# Tuning a nanobody against a Verruc_Plancto-restricted protein

The target, a Verruc_Plancto-restricted protein from a Planctomycetota bacterium: MNDALEERLGTLCRRDPRYTRNAYTFVLEALDRTIQRLEAARTTSRHVGGKELLAGIRDFGRERFGPMAKEVFNHWGVLATEDFGQIVFNMISIGLLQRRPQDSIQDFADGYDFERVFERDYRVRVPWEELKS

The starting nanobody (VHH): QVQLAESGGGLVQAGGSLRLSCAASGRTSNILSMGWFRQAPGKERDFVAGIFIVNGNTYYADSVKGRFTITRDNYKNTLYLQMDSLKPEDTAVYYCKGLVPSDDGNGLYYVWGQGTLVTVSS

In silico complex, binder last:
Amino acid sequence: MNDALEERLGTLCRRDPRYTRNAYTFVLEALDRTIQRLEAARTTSRHVGGKELLAGIRDFGRERFGPMAKEVFNHWGVLATEDFGQIVFNMISIGLLQRRPQDSIQDFADGYDFERVFERDYRVRVPWEELKS
Amino acid sequence: QVQLAESGGGLVQAGGSLRLSCAASGRTSNILSMGWFRQAPGKERDFVAGIFIVNGNTYYADSVKGRFTITRDNYKNTLYLQMDSLKPEDTAVYYCKGLVPSDDGNGLYYVWGQGTLVTVSS
Repeated sequence: MNDALEERLGTLCRRDPRYTRNAYTFVLEALDRTIQRLEAARTTSRHVGGKELLAGIRDFGRERFGPMAKEVFNHWGVLATEDFGQIVFNMISIGLLQRRPQDSIQDFADGYDFERVFERDYRVRVPWEELKS
Repeated sequence: QVQLAESGGGLVQAGGSLRLSCAASGRTSNILSMGWFRQAPGKERDFVAGIFIVNGNTYYADSVKGRFTITRDNYKNTLYLQMDSLKPEDTAVYYCKGLVPSDDGNGLYYVWGQGTLVTVSS
């Protein structure tokens, strides 16, 4: 484990006890995965805004946790997309992430409903033929 | 600062194998993730494989799953890409990428290596 990151995660959790360490590391990993997809799509210059990150969090949450993603997020203290916004801005406040002038915590407001995207929409999108192997 | 240097590229026949290395130097204890991208002549740069250092999770492009394996040696600060069952379509310049905190603690930035050429002949 990166000792510098562990110290920063400790600071984050002490300053805002709503969220666990896993919430922060999940968002960092989702951010990295989102940027990987943008690089693969060959965009000119890509800042990941709040809406792009929320879409990446949805996709990565489905990948990692499937239909259990809502329950996992709730265990971390994350009840709605607004909580992911707070997590991002907590990391900005200690210098772990950097904010552009156009970035706003309001980009995370009313993003999507966890039950809909992880429980209802996930079941529709599973390609069972590909999973037989 | 973190610097990345790739090596291990070369010419290989289809069906063969190569192992690429990416040596990281500088403040390497801060690297959050590392990965491999490739760019064929006249084509766009594509993701190949990545590892999130914090938890060790690995990711692969569909085109390389089952053939390529990404690993990291923490003591040597070196990322590896084992490429097996190589195809002519794998011909590209392979780039190493790292996700790194800035020196002054104000955000994250990406570092790229210079690239190493892999040519797979039919």

The site is largely helical. The nanobody's CDR2 gathers around target E29, CDR1 meets target L5 and D32, and the framework rests against target Q36, E39 and R42. CDR3 spans target D32 and I35 and the loop around target G95.

Every structure and every effect on binding described here comes from computational prediction, not from measurement. Each mutant is built from and compared with the current lead, the best design up to that point.

## CDR1 and CDR2 at target D32 and E29

S33G is computed to be strongly unfavorable. Binder S33 hydrogen-bonds to target D32, and with glycine the nanobody has no reliable placement. Losing the hydroxyl that serves this carboxylate is a plausible cause.

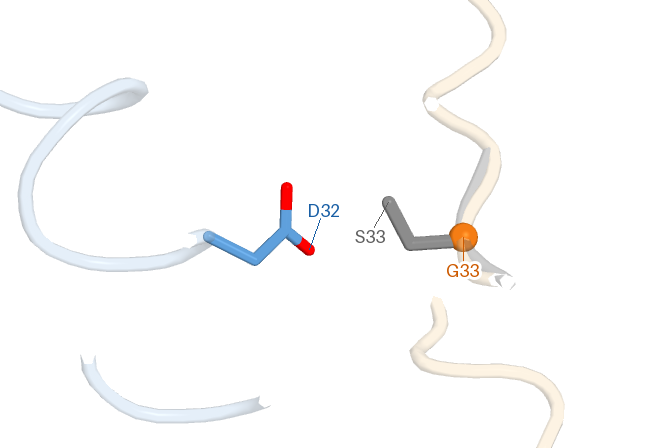
S33G overlaid on the earlier pose beside target D32, with the old side chain gray, the new one orange and target residues blue. In every panel, a dashed line is a polar contact in that particular model; the text counts only contacts that most of the models share.

The double mutant S33D/F52M is also computed to be highly unfavorable. In the lead, S33 bonds to target D32 and F52 lies against target L28 and E29; the mutant cannot be placed with confidence. An aspartate may repel D32, and methionine lacks the flat ring, but the two effects cannot be separated.

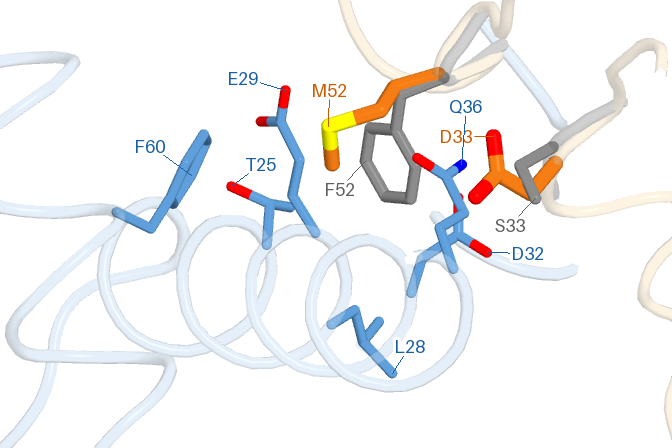
S33D and F52M overlaid on the earlier pose, with target L28, E29, D32 and Q36.

For S33T, the computed effect is again very unfavorable. Threonine keeps a hydroxyl that could reach target D32, yet no dependable pose emerges. Its extra methyl group may crowd a tight space.

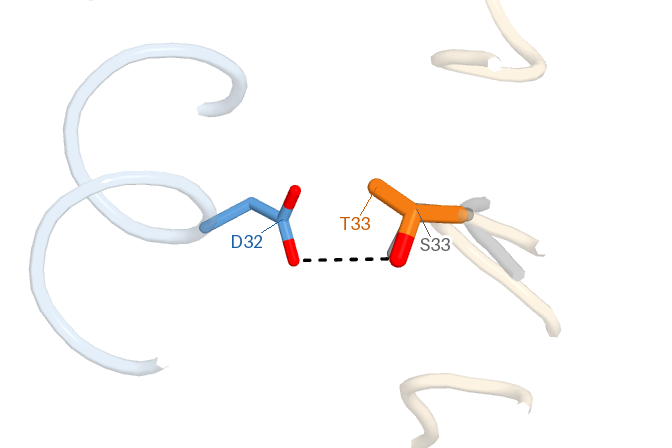
S33T beside target D32.

Combining N55K in CDR2 with K97H in CDR3 is computed to be sharply unfavorable. Binder N55 hydrogen-bonds to target E29, while K97 only grazes target E39. A lysine near E29 might seem complementary, but the mutant's placement is too uncertain to show what either mutation does.

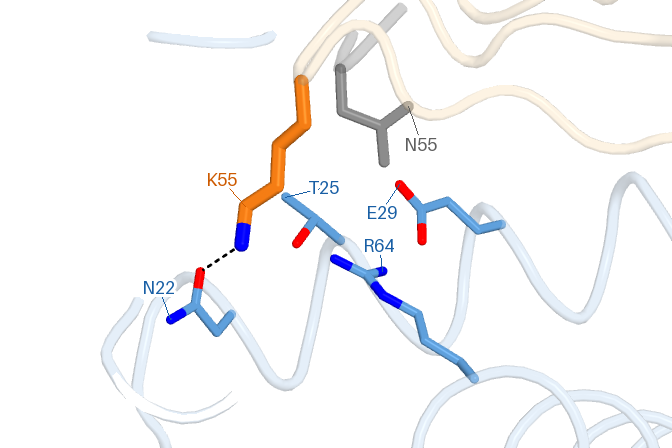
N55K with target N22, T25, E29 and R64.

## Along the helix from target L28 to E39

Y110R, in CDR3, is computed to be favorable. The tyrosine rests on target I35, whereas the arginine forms a salt bridge with target E39, and binder F52 adds contact with target D32. The arginine also lies against target R46, a like charge, so the gains appear to outweigh some repulsion. This mutant becomes the current lead.

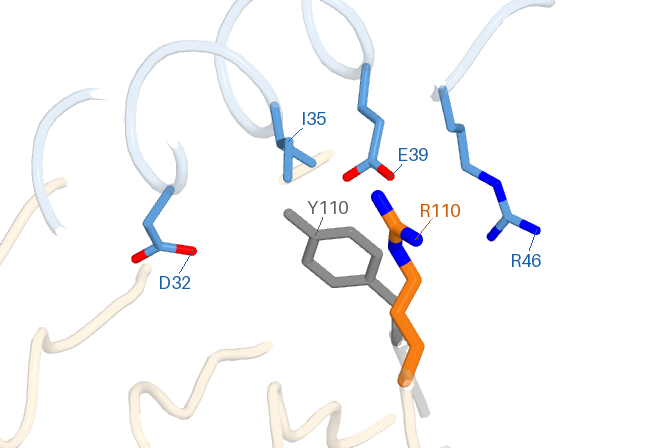
Y110R among target D32, I35, E39 and R46.

Enlarging the CDR2 ring with F52W is computed to be strongly unfavorable. Phenylalanine covers target L28, E29 and D32, but tryptophan sits on target F65, G66 and P67 in a different pose. The original site may have no room for an indole.

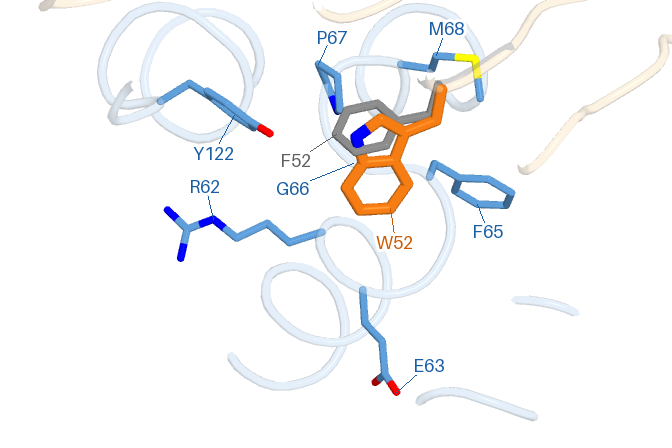
F52W with target F65, G66 and P67, the old binder overlaid on the new pose.

L99W, in CDR3, is computed to be unfavorable. Leucine lies against target D32. With tryptophan the nanobody docks differently, and the ring hydrogen-bonds to the backbone of target P67 and contacts target M68, E71 and E119. Extra bulk probably disrupts the original fit, and the new contacts do not compensate.

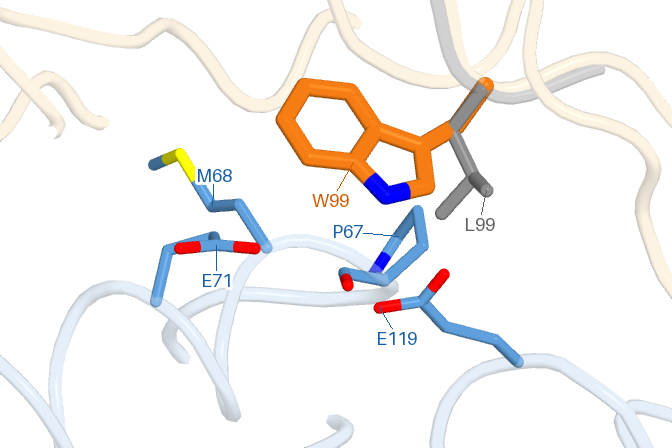
L99W with target P67, M68, E71 and E119, the old binder overlaid on the new pose.

## CDR3 and the target loop around G95

Together, N106H and L108T are computed to be very unfavorable. Binder N106 only brushes target G95 and Q98, while L108 makes a hydrophobic contact with target L97. A shorter, polar threonine could weaken that contact, but the mutant has no trustworthy pose and neither mutation is tested alone.

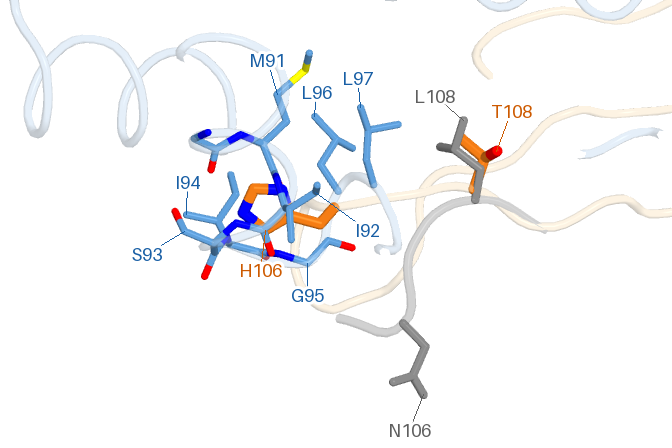
N106H and L108T overlaid on the earlier pose, with target residues N90 through L97.

A large unfavorable change is computed for S102T with N106I. Binder position 102 trades a backbone hydrogen bond to target R8 for contact with target H47. Position 106, formerly peripheral, now nestles among target L31, V48, V88, I92 and D103 and pairs its backbone with target V48 and Q98.

The pose shifts, however, and binder F37, F47 and P101 lose target E39, Q36 and L96, respectively. Local gains seem to come at the expense of the wider interface.

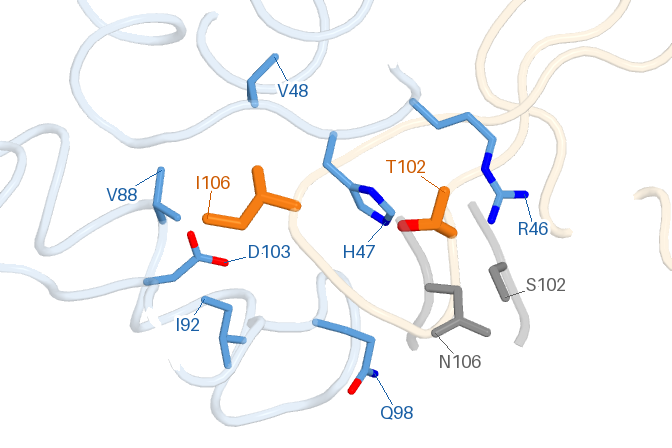
S102T and N106I with target H47, V48, V88 and I92, the old binder overlaid on the new pose.

## CDR1 and CDR3 at the helix and the target's N-terminus

S33Q paired with L99Y is computed to be highly unfavorable. Both original residues meet target D32. In the mutant's different pose, glutamine bonds to the backbone of target F65 and M68, and tyrosine lies on target P67 and M68. The enlarged pair may not fit around D32.

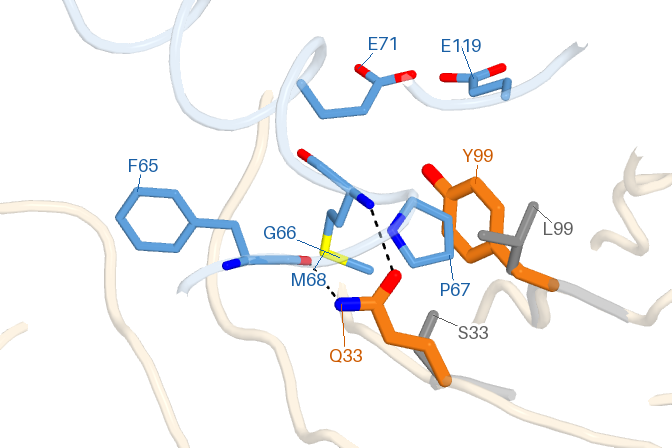
S33Q and L99Y with target F65, P67 and M68, the old binder overlaid on the new pose.

In CDR1, I31N is computed to be strongly unfavorable. Binder I31 hydrogen-bonds through its backbone to target N2; the asparagine keeps no consistent contact, and the pose changes. A backbone bond does not explain a side-chain preference, though isoleucine might help shape the loop.

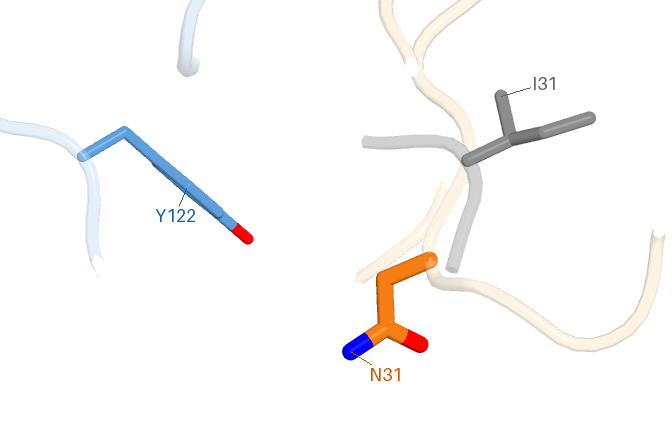
I31N with target Y122, the old binder overlaid on the new pose.

The computed effect of R110K is unfavorable. Arginine pairs with target E39, whereas lysine pairs with target E119 in another pose. Positive charge alone appears insufficient to hold the E39 contact.

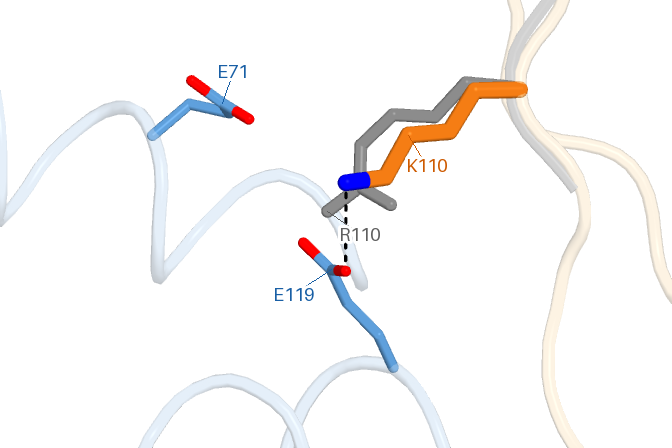
R110K with target E71 and E119, the old binder overlaid on the new pose.

S33G, now in the lead carrying Y110R, is once more computed to be very unfavorable. The hydroxyl that bonds to target D32 is gone and the placement becomes unreliable, so the arginine does not appear to make S33 dispensable.

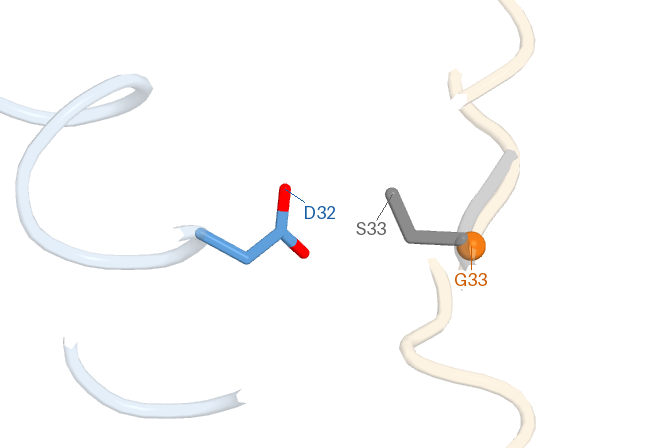
S33G overlaid on the earlier pose, next to target D32.

G105Y together with R110S is computed to be favorable. Serine replaces the salt bridge to target E39 with a hydrogen bond and removes the positive charge beside target R46. Binder R45 also gains a hydrogen bond to the backbone of target E39. At binder position 105, glycine skims target G95 and tyrosine finds no stable partner.

Keeping E39 engaged without repulsion is a reasonable explanation, although neither mutation is isolated. Both pass into the current lead.

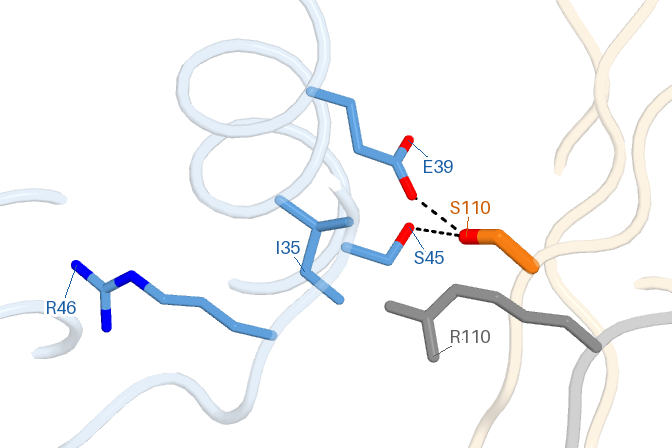
R110S among target I35, E39, S45 and R46.

## CDR2 and CDR3 around target E29, R8 and L96

N55S is computed to be about neutral. Serine hydrogen-bonds to target E29 just as asparagine does, suggesting that either small polar group serves. The lead keeps N55.

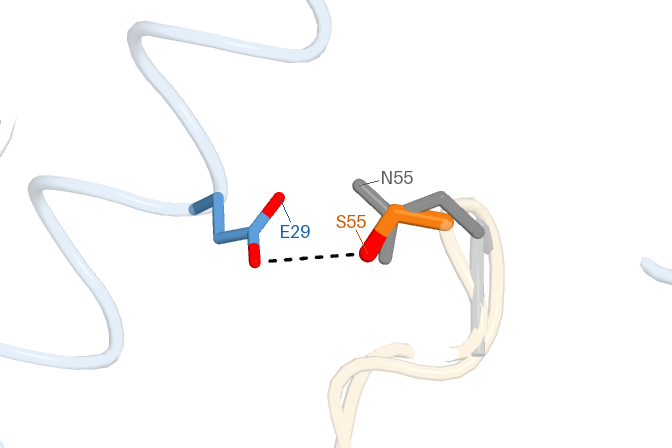
N55S beside target E29.

Little change is computed for N106S. Asparagine lightly touches target G95 and Q98, and serine only Q98, consistent with a minor role at the rim. The mutation is not retained.

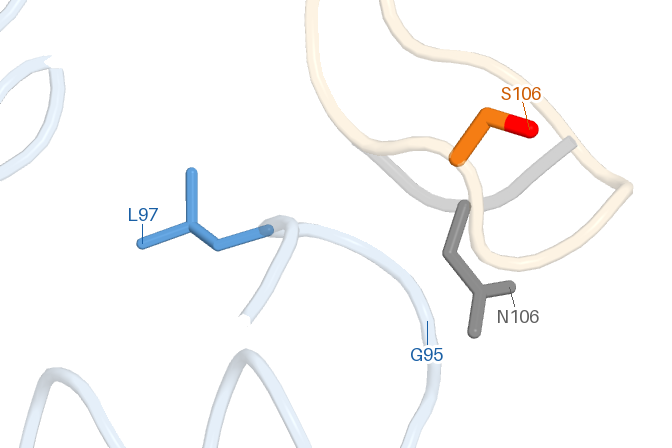
N106S near target G95 and L97.

P101M, in CDR3, is computed to be favorable. Proline contacts target L96; methionine keeps that contact and extends to target A4, L5 and R8. Its long, flexible, nonpolar side chain seems to fill the space between the target's loop and N-terminal helix. Binder V54 also gains contact with target L5, and the backbone of binder S102 bonds to target R8. P101M joins the current lead.

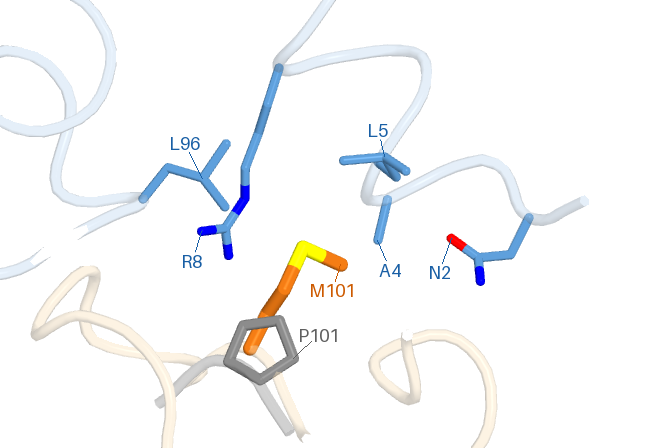
P101M with target N2, A4, L5, R8 and L96.

With N57H, in CDR2, computed binding is essentially unchanged. Histidine preserves the hydrogen bond to target E29, adds one to target R64 and lies against both. The extra contacts bring no clear predicted benefit, and the lead keeps N57.

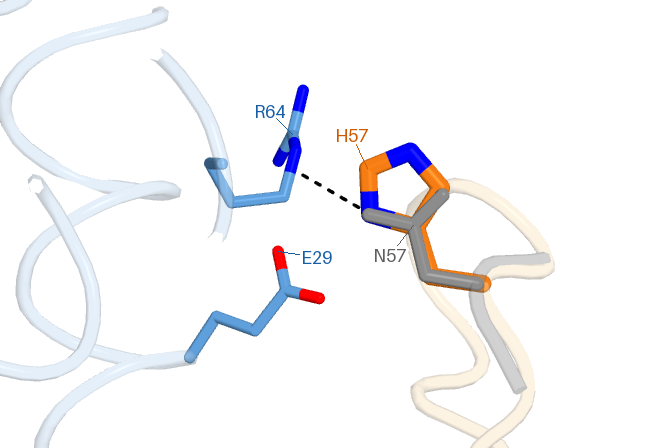
N57H with target E29 and R64.

## The whole interface

The best design carries P101M, G105Y and Y110S, and is computed to be far more favorable than the start, with a confidently predicted interface. In this model, binder Y105 rests on target R8 and G95, and binder K97 forms a salt bridge with target E39.

Its sequence: QVQLAESGGGLVQAGGSLRLSCAASGRTSNILSMGWFRQAPGKERDFVAGIFIVNGNTYYADSVKGRFTITRDNYKNTLYLQMDSLKPEDTAVYYCKGLVMSDDYNGLYSVWGQGTLVTVSS

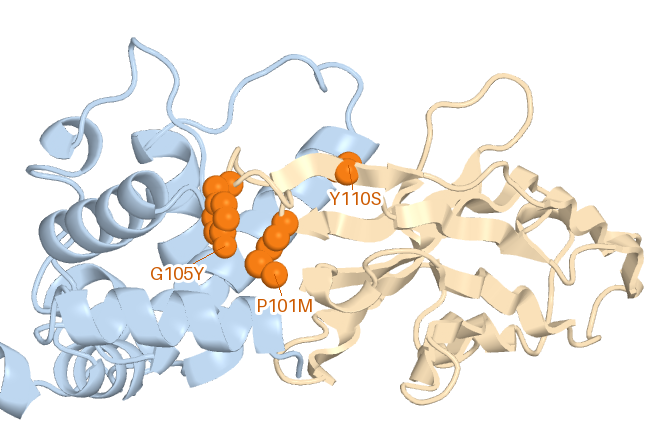
The final complex, with the target pale blue, the binder pale orange and side chains that differ from the start as orange spheres.

The predictions favor a binder that offers polar partners to the target's acidic helix. Target D32 is best met by serine at binder position 33, where every replacement tried fares much worse. Target E29 takes hydrogen bonds from binder N55, N57 and Y59, with serine tolerated at 55 and histidine at 57. Target E39 suits a polar contact from binder position 110, perhaps best an uncharged one given nearby target R46.

Around these bonds, the models favor nonpolar side chains of fitting size: methionine at binder position 101 to reach the N-terminal helix, phenylalanine at 52 and leucine at 99, with the contacts of binder F37, F47 and L108 preserved. They disfavor tryptophan at 52 or 99, asparagine at 31, lysine at 110, and new local contacts that come with displacing the rest of the nanobody.